An antibody Fv against a bacterial repeat domain

The starting design is an antibody Fv modelled against a bacterial repeat domain-containing protein from a Deltaproteobacteria bacterium. All structures here are computed, and every change in binding is a prediction rather than a measurement.

Target: MVVSITVIGAGAVRVPALNSTCHGSCSFPVAPGSIIRLDVADDVPTSFAGWSGACAGTGVCDLVVRERVSVAATFAPSPNG

Starting design: VH: QVQLVQSGAEVKKPGSSVKVSCKASGGTFDNYAISWVRQAPGQGLEWMGWIVPIVGKPNYAQKFQGRVIITADESSNTAYMELNSLKSEDTAVYYCAKEMDNSNPNDPKSSTNAFAIWGQGTMVTVSS VL: DIVLTQTPLSLPVSLGDQASISCRSSQSLFLKGWGNFLHWYLQKPGQSPKLLIYKASNRASGVPDRFSGSGSGTDFTLKISRVEAEDLGVYFCSQDYNVMSYTFGAGTKLELK

Predicted complex (target, then binder):
């Protein structure tokens, strides 16, 4: 099964299970039933605006991959710092 | 190389709605965003919103919030833009555009949302 | 919103001339490690816009080397070393620094004298 990550803006998504960071959009295969955590890299210069797709909100994104999953992470400048 | 093919020109009355399609040909949208950008006759470019078709949730420019609906059907490689409550000032060519592919996802310098591929445009004329 | 101000709005040239177009941003478009979020497009008469330069200075695929971009932060320049007939049209700068509000300059029309 494929996990697709779209990164919008100047930011990054960490994939701890793969020891990987996506600074732009990326995808990777996983075994069906895999449990995958995505979180925001803490060294980005922008504010995390949130997840969409298989995750929502601004917290940690935990996935149980039973089929192809797609997640977007959006990063935007902080208003007034 | 992917190409974006848009639906044909439309003539609409004020108060009605229009829905423009944008189909990927020779490839797919992949996991990149598609934006909608319009251009009134003789005027500049105005961004309306984006969607990541494989994800499905759009983001809208504040000016169009509440009047625009951007959707995608990943299975048909088609994105859509619907603009409601049309006024004469909505007369424009409407473009879809796909973001530039990452050349290196590990390099922040290669990360951009520049519009690398544009559809041919769809003229929407709003007149009474 | 980030305002992009292009100058001049009209640039009359003869073929073979050097041309220079300015884009000034109401705020810095530079992020350390990412570069400058400023791009240039050309729209030829009757055509869709085409990406010329991304991230201030990188030529898009297929763009001739007579096109160059420079600048950083708030002030950016597009230069054409020798204008050809196919270069005529309207040049737009744009920013994707704020993906919640992409904006464009008003355009610079490159036209024959």
């Amino acid at each position: 099964m494929v996990v697709s990550i779209t990164v919008i803006g100047a930011g990054a998504v960490r994939v701890p299970a793969l020891n990987s960071t996506c600074h732009g959009s990326c995808s990777f295969p996983v075994a069906p039933g895999s449990i995958i955590r995505l979180d925001v890299a803490d060294d980005v210069p922008t504010s995390f605006a949130g997840w969409s797709g298989a995750c929502a909100g601004t917290g940690v994104c935990d996935l149980v991959v039973r089929e192809r999953v797609s997640v977007a992470a959006t990063f935007a400048p902080s208003p007034n710092g | 190389q992917v190409q974006l093919v848009q639906s044909g020109a439309e003539v609409k009355k004020p108060g009605s709605s229009v829905k423009v399609s944008c189909k990927a040909s020779g490839g797919t949208f992949d996991n990149y965003a598609i934006s909608w950008v319009r251009q009134a006759p003789g005027q500049g470019l105005e961004w309306m919103g984006w969607i990541v078709p494989i994800v499905g949730k759009p983001n809208y420019a504040q000016k169009f919030q509440g009047r625009v609906i951007i959707t995608a059907d990943e299975s048909s490689n088609t994105a859509y833009m619907e603009l409601n409550s049309l006024k004469s000032e909505d007369t424009a060519v409407y473009y879809c555009a796909k973001e530039m592919d990452n050349s290196n996802p590990n390099d922040p310098k290669s990360s951009t949302n520049a519009f690398a591929i544009w559809g041919q445009g769809t003229m929407v004329t709003v007149s009474s | 919103d980030i305002v992009l101000t292009q100058t001049p709005l009209s640039l009359p040239v003869s073929l073979g001339d050097q041309a220079s177009i300015s884009c000034r941003s109401s705020q810095s478009l530079f992020l350390k490690g990412w570069g400058n979020f400023l791009h240039w497009y050309l729209q030829k008469p009757g055509q869709s816009p085409k990406l010329l330069i991304y991230k201030a200075s990188n030529r898009a695929s297929g763009v001739p080397d007579r096109f160059s971009g420079s600048g950083s932060g708030t002030d950016f320049t597009l230069k054409i070393s020798r204008v050809e007939a196919e270069d005529l049209g309207v040049y737009f700068c744009s920013q994707d620094y704020n993906v919640m509000s992409y904006t464009f300059g008003a355009g610079t029309k490159l036209e024959l004298k």

Residues are numbered sequentially along each chain, and those of the binder are marked VH or VL. CDR-H1 hydrogen-bonds to target strand backbone at I5, T6 and C26, while CDR-H2 covers the strand surface around I8, S52, S70 and T74. CDR-H3 follows the target loop from H23 to S25. CDR-L1 meets the target loops bearing A10 and P45, and CDR-L3 reaches I8 and P77. Each candidate is built on, and compared with, the best design so far, called the reference.

The first candidate carries VL W34Y in CDR-L1, where the tryptophan rests against target A10, G11, H23, V44 and P45. Were the binder to take on this mutation, the predicted result would be a large improvement in binding. Tyrosine gives up V44 but stays against A10, G11 and P45, and hydrogen-bonds to H23 and the G11 backbone. An aromatic ring with a polar tip appears to suit this site, even though VH N102 loses its hydrogen bond to target S25. This candidate becomes the reference.

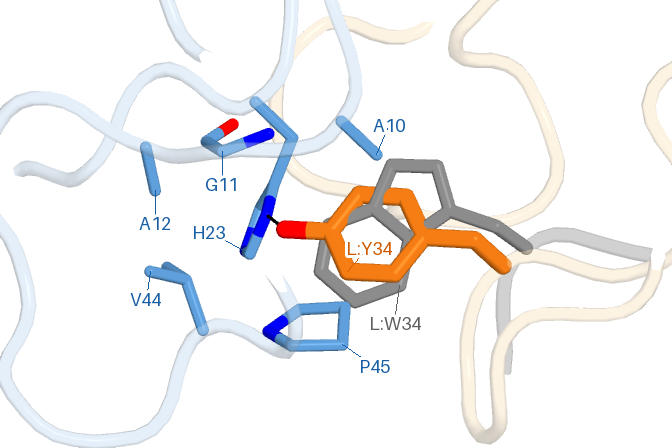
VL W34Y beside target A10, G11, H23 and P45, with the old side chain gray, the new one orange and target residues blue. In every panel, a dashed line is a polar contact in that particular model; the text counts only contacts that most of the models share.

The next candidate pairs VH A33Q in CDR-H1 with VL N98R in CDR-L3. The alanine grazes target I8, and the asparagine lies against target P77. Should the binder carry both, its affinity is expected to fall sharply. Glutamine gains nothing at I8, and arginine only brushes target P77, S78 and G81. VH W50 and V52 also lose their contacts with target T74 and I8, suggesting a disturbed fit that cannot be assigned to either mutation alone.

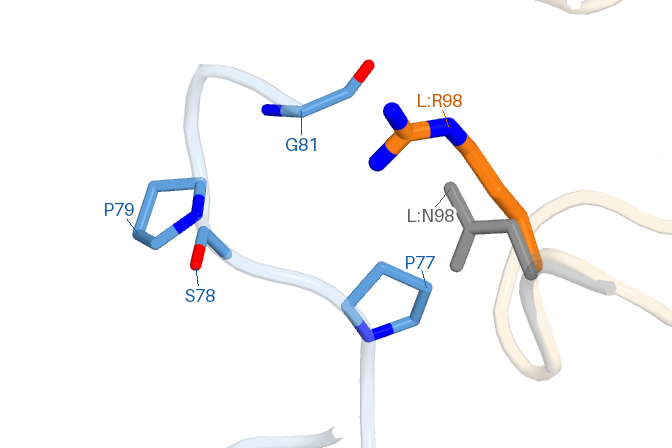
VL N98R near target P77, S78 and G81.

VH P108V changes a CDR-H3 proline resting on target H23, and VL N98I accompanies it at the contact with target P77. This pair, when placed in the reference, shifts predicted binding very unfavorably. Valine keeps the H23 contact, but isoleucine hardly reaches P77, and VH W50 and V52 again part from target T74 and I8. The repeated pattern casts suspicion on replacing VL N98.

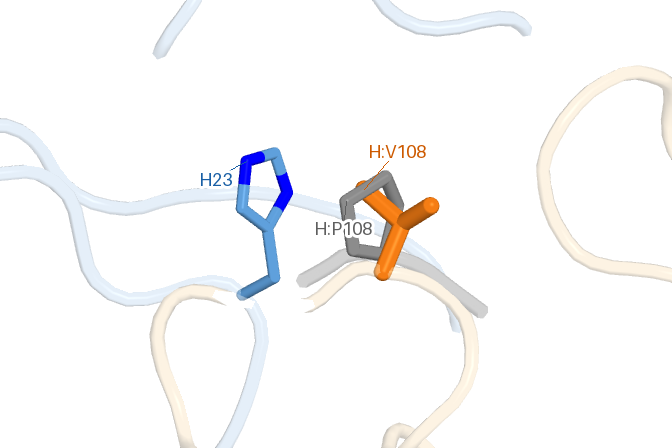
VH P108V beside target H23.

Another candidate combines VH V55E and VH N113D. The valine, in CDR-H2, sits against target S52, S70, V71 and A72, while the CDR-H3 asparagine hydrogen-bonds to the target G9 backbone. Once these are introduced, the Fv becomes a much weaker binder in the model. Yet aspartate keeps the G9 bond, and glutamate adds hydrogen bonds to target backbone at G53, V71 and A72. Stripping water from charged groups at an uncharged surface may cost more than these bonds return.

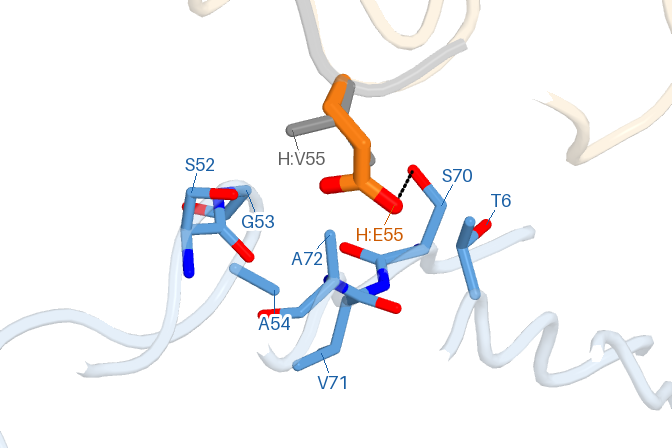
VH V55E among target S52, G53, S70, V71 and A72.

VH P108S, tried alone, replaces the proline beside target H23. Were the binder to adopt it, the computed result would be essentially no change in binding. Serine maintains the contact, so the proline ring seems dispensable. This adds to the suspicion of VL N98I, although valine has not been tested alone. The reference keeps its proline.

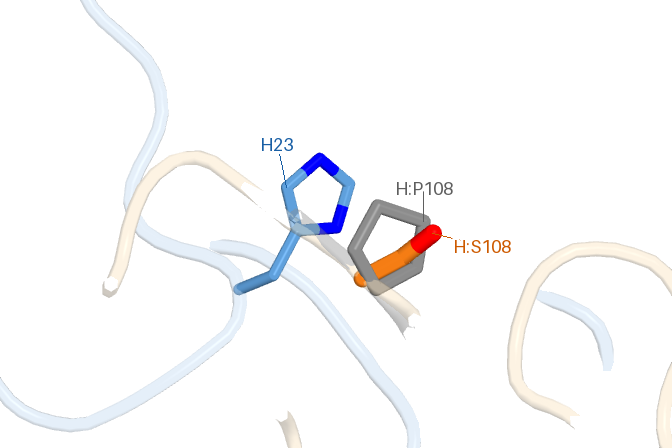
VH P108S beside target H23.

VH Y32R and VH E99S come together, replacing a CDR-H1 tyrosine against target S25 and a CDR-H3 glutamate at the edge of target I8. Should the binder carry them, its predicted affinity will drop steeply. Arginine hydrogen-bonds to S25, while serine makes no lasting contact. Meanwhile VH N31 loses its bonds to target backbone at I5 and C26, and VH N113 its bond at G9. These neighboring losses probably outweigh the new bond.

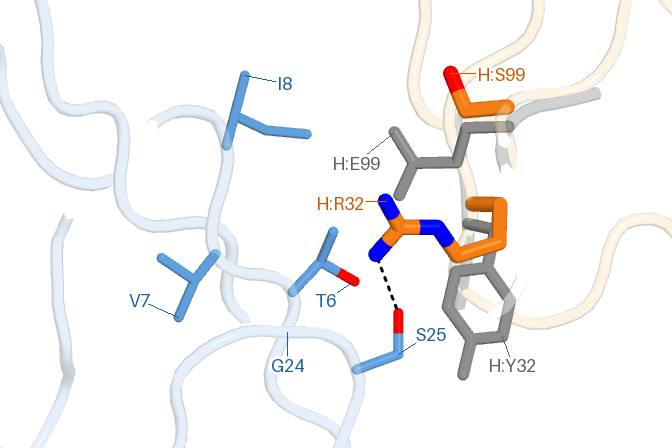
VH Y32R and VH E99S near target I8 and S25.

VH N102A shortens a CDR-H3 side chain that lies against target G24. The mutation, when placed in the reference, shifts modelled binding unfavorably. Alanine scarcely reaches G24. Because glycine has no side chain to offer, the binder probably has to supply the length needed for close contact.

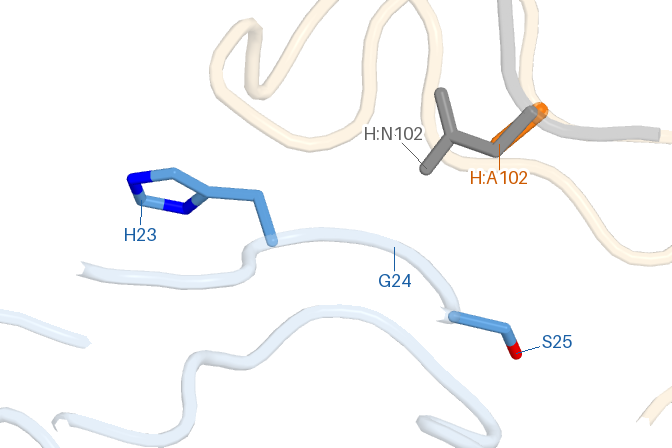
VH N102A near target H23, G24 and S25.

The following candidate joins VH Y32E, at the contact with target S25, to VL Y34M, at the tyrosine that hydrogen-bonds to target G11 and H23. Once both are introduced, the Fv is predicted to be a far weaker binder. Glutamate bonds to S25, but methionine retains only target A10 and cannot reproduce the hydroxyl's bonds. Backbone hydrogen bonds from VH N31 to target I5 and VH P105 to target H23 also disappear. Either mutation could contribute.

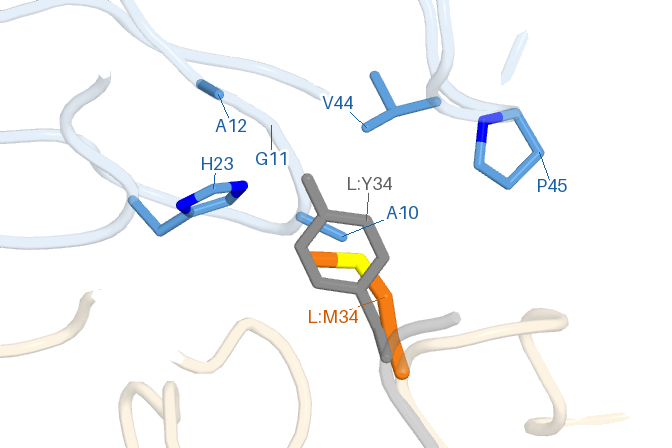
VL Y34M among target A10, G11, H23 and P45.

VL L31Y and VL F37H both alter CDR-L1, where the leucine touches target P45 and the phenylalanine target A10. Were the binder to take on the pair, the expected result would be an improvement in binding. Tyrosine spreads across target A10, P45 and T46, histidine stays only lightly in touch with A10, and VL V99 regains a contact with target G9. The broader aromatic coverage may help, though this candidate cannot divide the credit. Both mutations enter the reference.

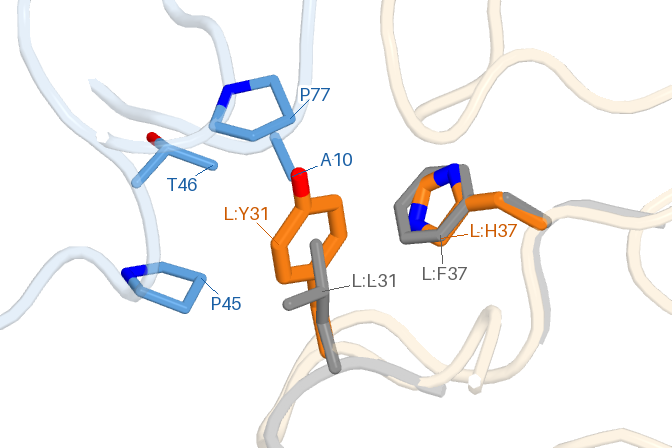
VL L31Y and VL F37H near target A10, P45 and T46.

VH P108S is now tried in the updated reference, where the proline still rests on target H23. Should the binder carry it, its computed affinity will hold about steady. Serine again preserves the contact, consistent with a position that tolerates a small polar residue without profiting from it. Proline stays.

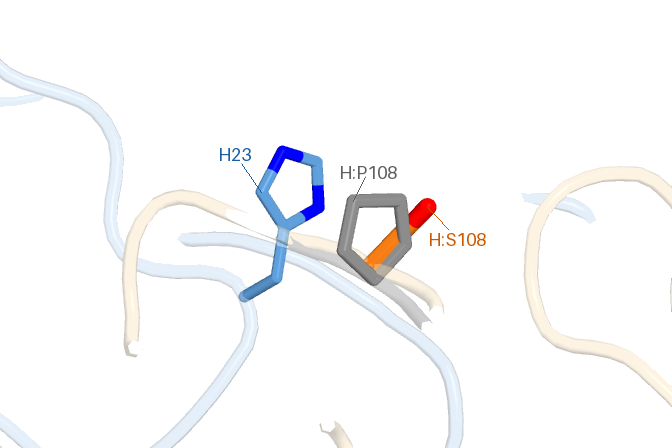
VH P108S next to target H23.

VL M100W replaces a CDR-L3 methionine that contacts target A76. This mutation, when placed in the reference, favorably shifts predicted binding. Tryptophan extends over target A49, T74 and A76, and neighboring VL V99 exchanges target G9 for A76. These small target side chains likely leave a shallow surface that a broad, flat ring covers well. The tryptophan is carried forward.

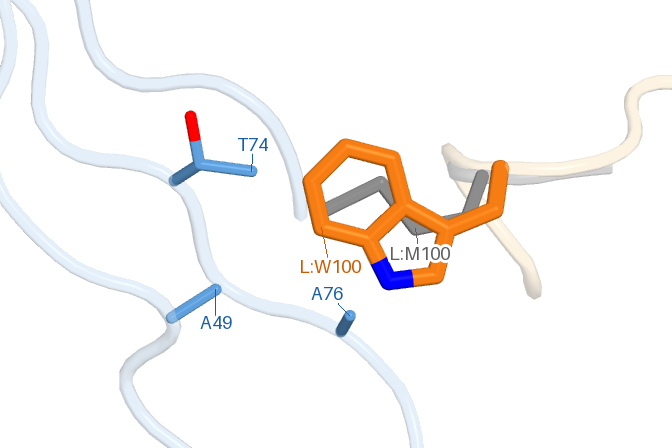
VL M100W beside target A49, T74 and A76.

VH P105Q is paired with VL N98H. The CDR-H3 proline rests on target C26 and shares a backbone hydrogen bond with target H23, while the asparagine adjoins target P77. Once the pair is introduced, the modelled Fv becomes a much weaker binder. Glutamine loses that bond and merely skims target H23 and G24, perhaps because proline held the loop in shape. Histidine keeps P77, yet VH W50 and V52 lose target T74 and I8, as with the earlier replacements of VL N98. Both sites are suspect.

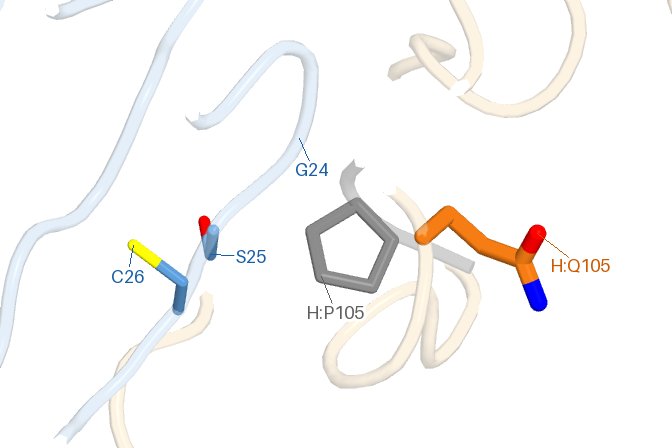
VH P105Q near target G24, S25 and C26.

VH E99D shortens the glutamate that lies just within reach of target I8. Were the binder to take it on, the predicted result would be no appreciable change in binding. Aspartate keeps both the charge and the marginal contact, so side-chain length seems to matter little between these acids. The glutamate is retained.

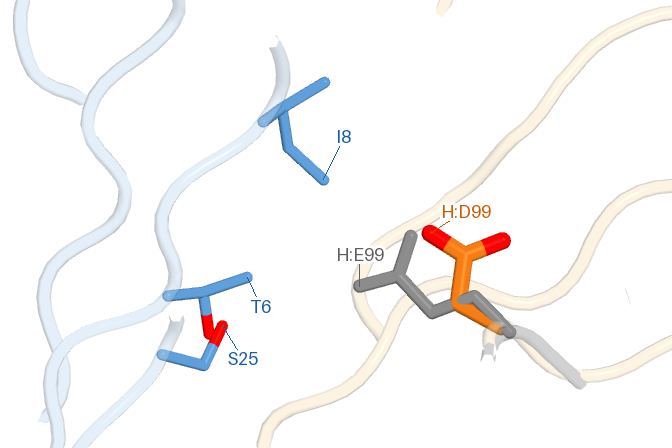
VH E99D near target T6, I8 and S25.

VL H37F restores the original phenylalanine in place of the histidine that grazes target A10. Should the binder carry this reversal, its affinity is predicted to fall. Phenylalanine makes the fuller contact with A10, so the contacts do not explain the outcome. The comparison does isolate histidine as the favored residue in this reference, and it stays.

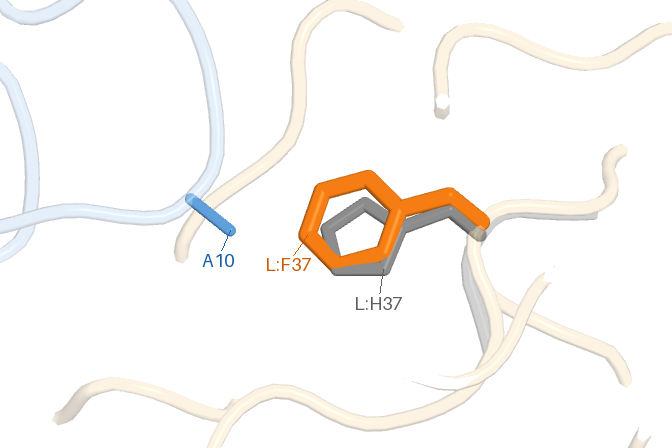
VL H37F beside target A10.

VH Y32L replaces the tyrosine lying against target S25. Leucine, when placed in the reference, leaves computed binding about where it was. It has only a faint contact with S25, while VH P105 gains one with target G24. The ring therefore seems inessential. The earlier charged replacements may be harder to accommodate, but neither was tested alone. The reference is unchanged.

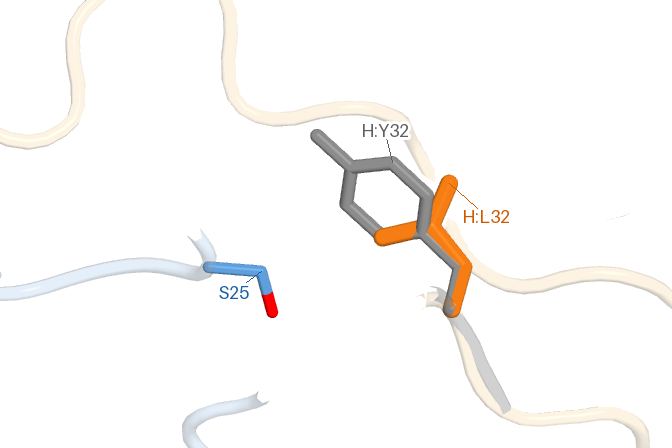
VH Y32L beside target S25.

Another candidate couples VH V55Q with VL W100H. The valine covers target S52 and the stretch from S70 to A72, and the tryptophan spans target A49, T74 and A76. Once both are introduced, the Fv is expected to be a weaker binder. Glutamine hydrogen-bonds to S52, S70 and the backbone of V71 and A72, but histidine only skims the tryptophan's patch. VH V52, VH K57 and VL V99 also lose contacts. The added polar bonds apparently fail to offset the lost packing, though the mutations' effects are not separated.

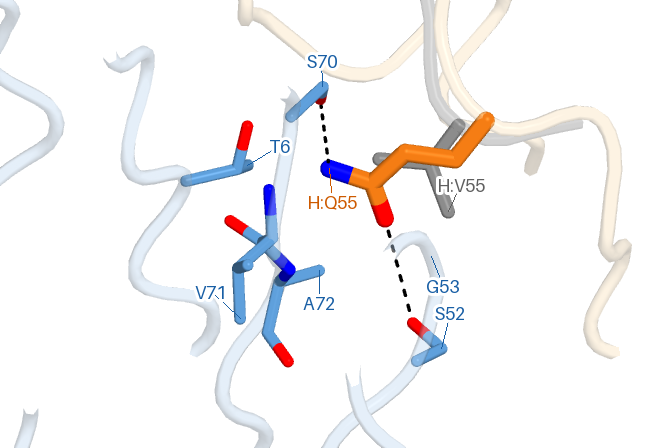
VH V55Q among target S52, G53, S70, V71 and A72.

VH Y32L returns at the target S25 contact, now with VL Y34L at the tyrosine bonded to target G11 and H23. Were the binder to take on both, the predicted result would be a loss of binding. VL L34 keeps target A10 and P45 but forms neither hydrogen bond, despite gains elsewhere by VH V55 and VH S111. Since VH Y32L alone makes little difference, removal of the VL tyrosine is the likely cause.

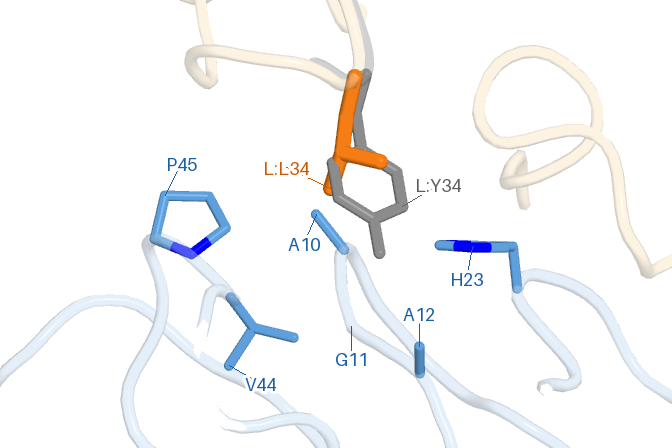
VL Y34L among target A10, G11, H23 and P45.

VL Y31E replaces the tyrosine spread over target A10, P45 and T46. Should the binder carry it, its modelled affinity will fall sharply. Glutamate still meets A10 and P45 but loses T46. A charge probably fits poorly against this largely nonpolar patch, and the flat ring surface is gone as well.

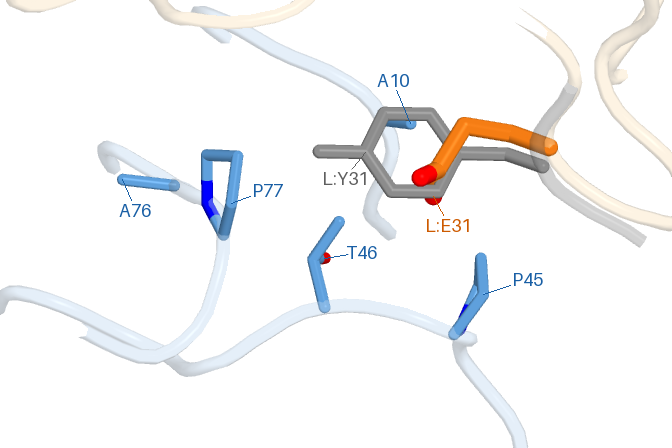
VL Y31E near target A10, P45 and T46.

The best design overall is the standing reference, with VL L31Y, W34Y, F37H and M100W and an unaltered VH. It is predicted to bind far better than the starting design, and its interface is modelled with confidence.

Final design: VH: QVQLVQSGAEVKKPGSSVKVSCKASGGTFDNYAISWVRQAPGQGLEWMGWIVPIVGKPNYAQKFQGRVIITADESSNTAYMELNSLKSEDTAVYYCAKEMDNSNPNDPKSSTNAFAIWGQGTMVTVSS VL: DIVLTQTPLSLPVSLGDQASISCRSSQSLFYKGYGNHLHWYLQKPGQSPKLLIYKASNRASGVPDRFSGSGSGTDFTLKISRVEAEDLGVYFCSQDYNVWSYTFGAGTKLELK

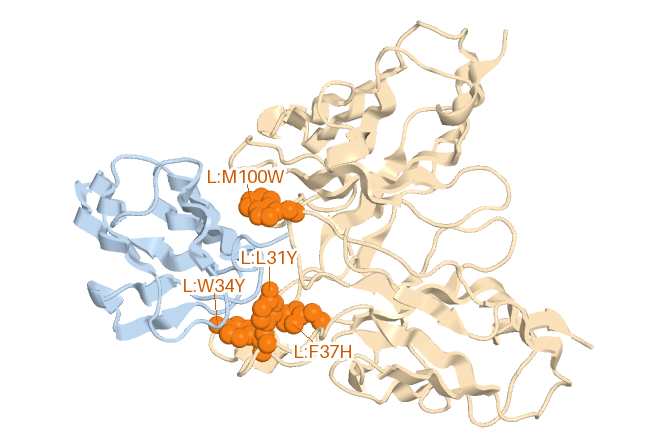
The whole final complex, with the target pale blue, the binder pale orange and side chains that differ from the start as orange spheres.

Against this target, the predictions favor aromatic side chains laid over small, uncharged residues. VL 34 is best served by tyrosine, which covers target A10 and P45 while hydrogen-bonding to G11 and H23. VL 31 favors tyrosine over glutamate on the same loops, VL 37 histidine over phenylalanine, and VL 100 a broad tryptophan across target A49, T74 and A76.

The predictions also favor preserving the backbone hydrogen bonds made by VH N31, P105, S111 and N113, the reach of VH N102 to target G24, and the nonpolar contacts of VH W50, V52 and V55. VL N98 is best left alone, although the evidence comes only from paired mutations. There is some latitude for leucine at VH 32, aspartate at VH 99 and serine at VH 108. The changes to avoid are new charges on these uncharged surfaces and extra hydrogen bonds gained at the expense of existing packing or backbone contacts.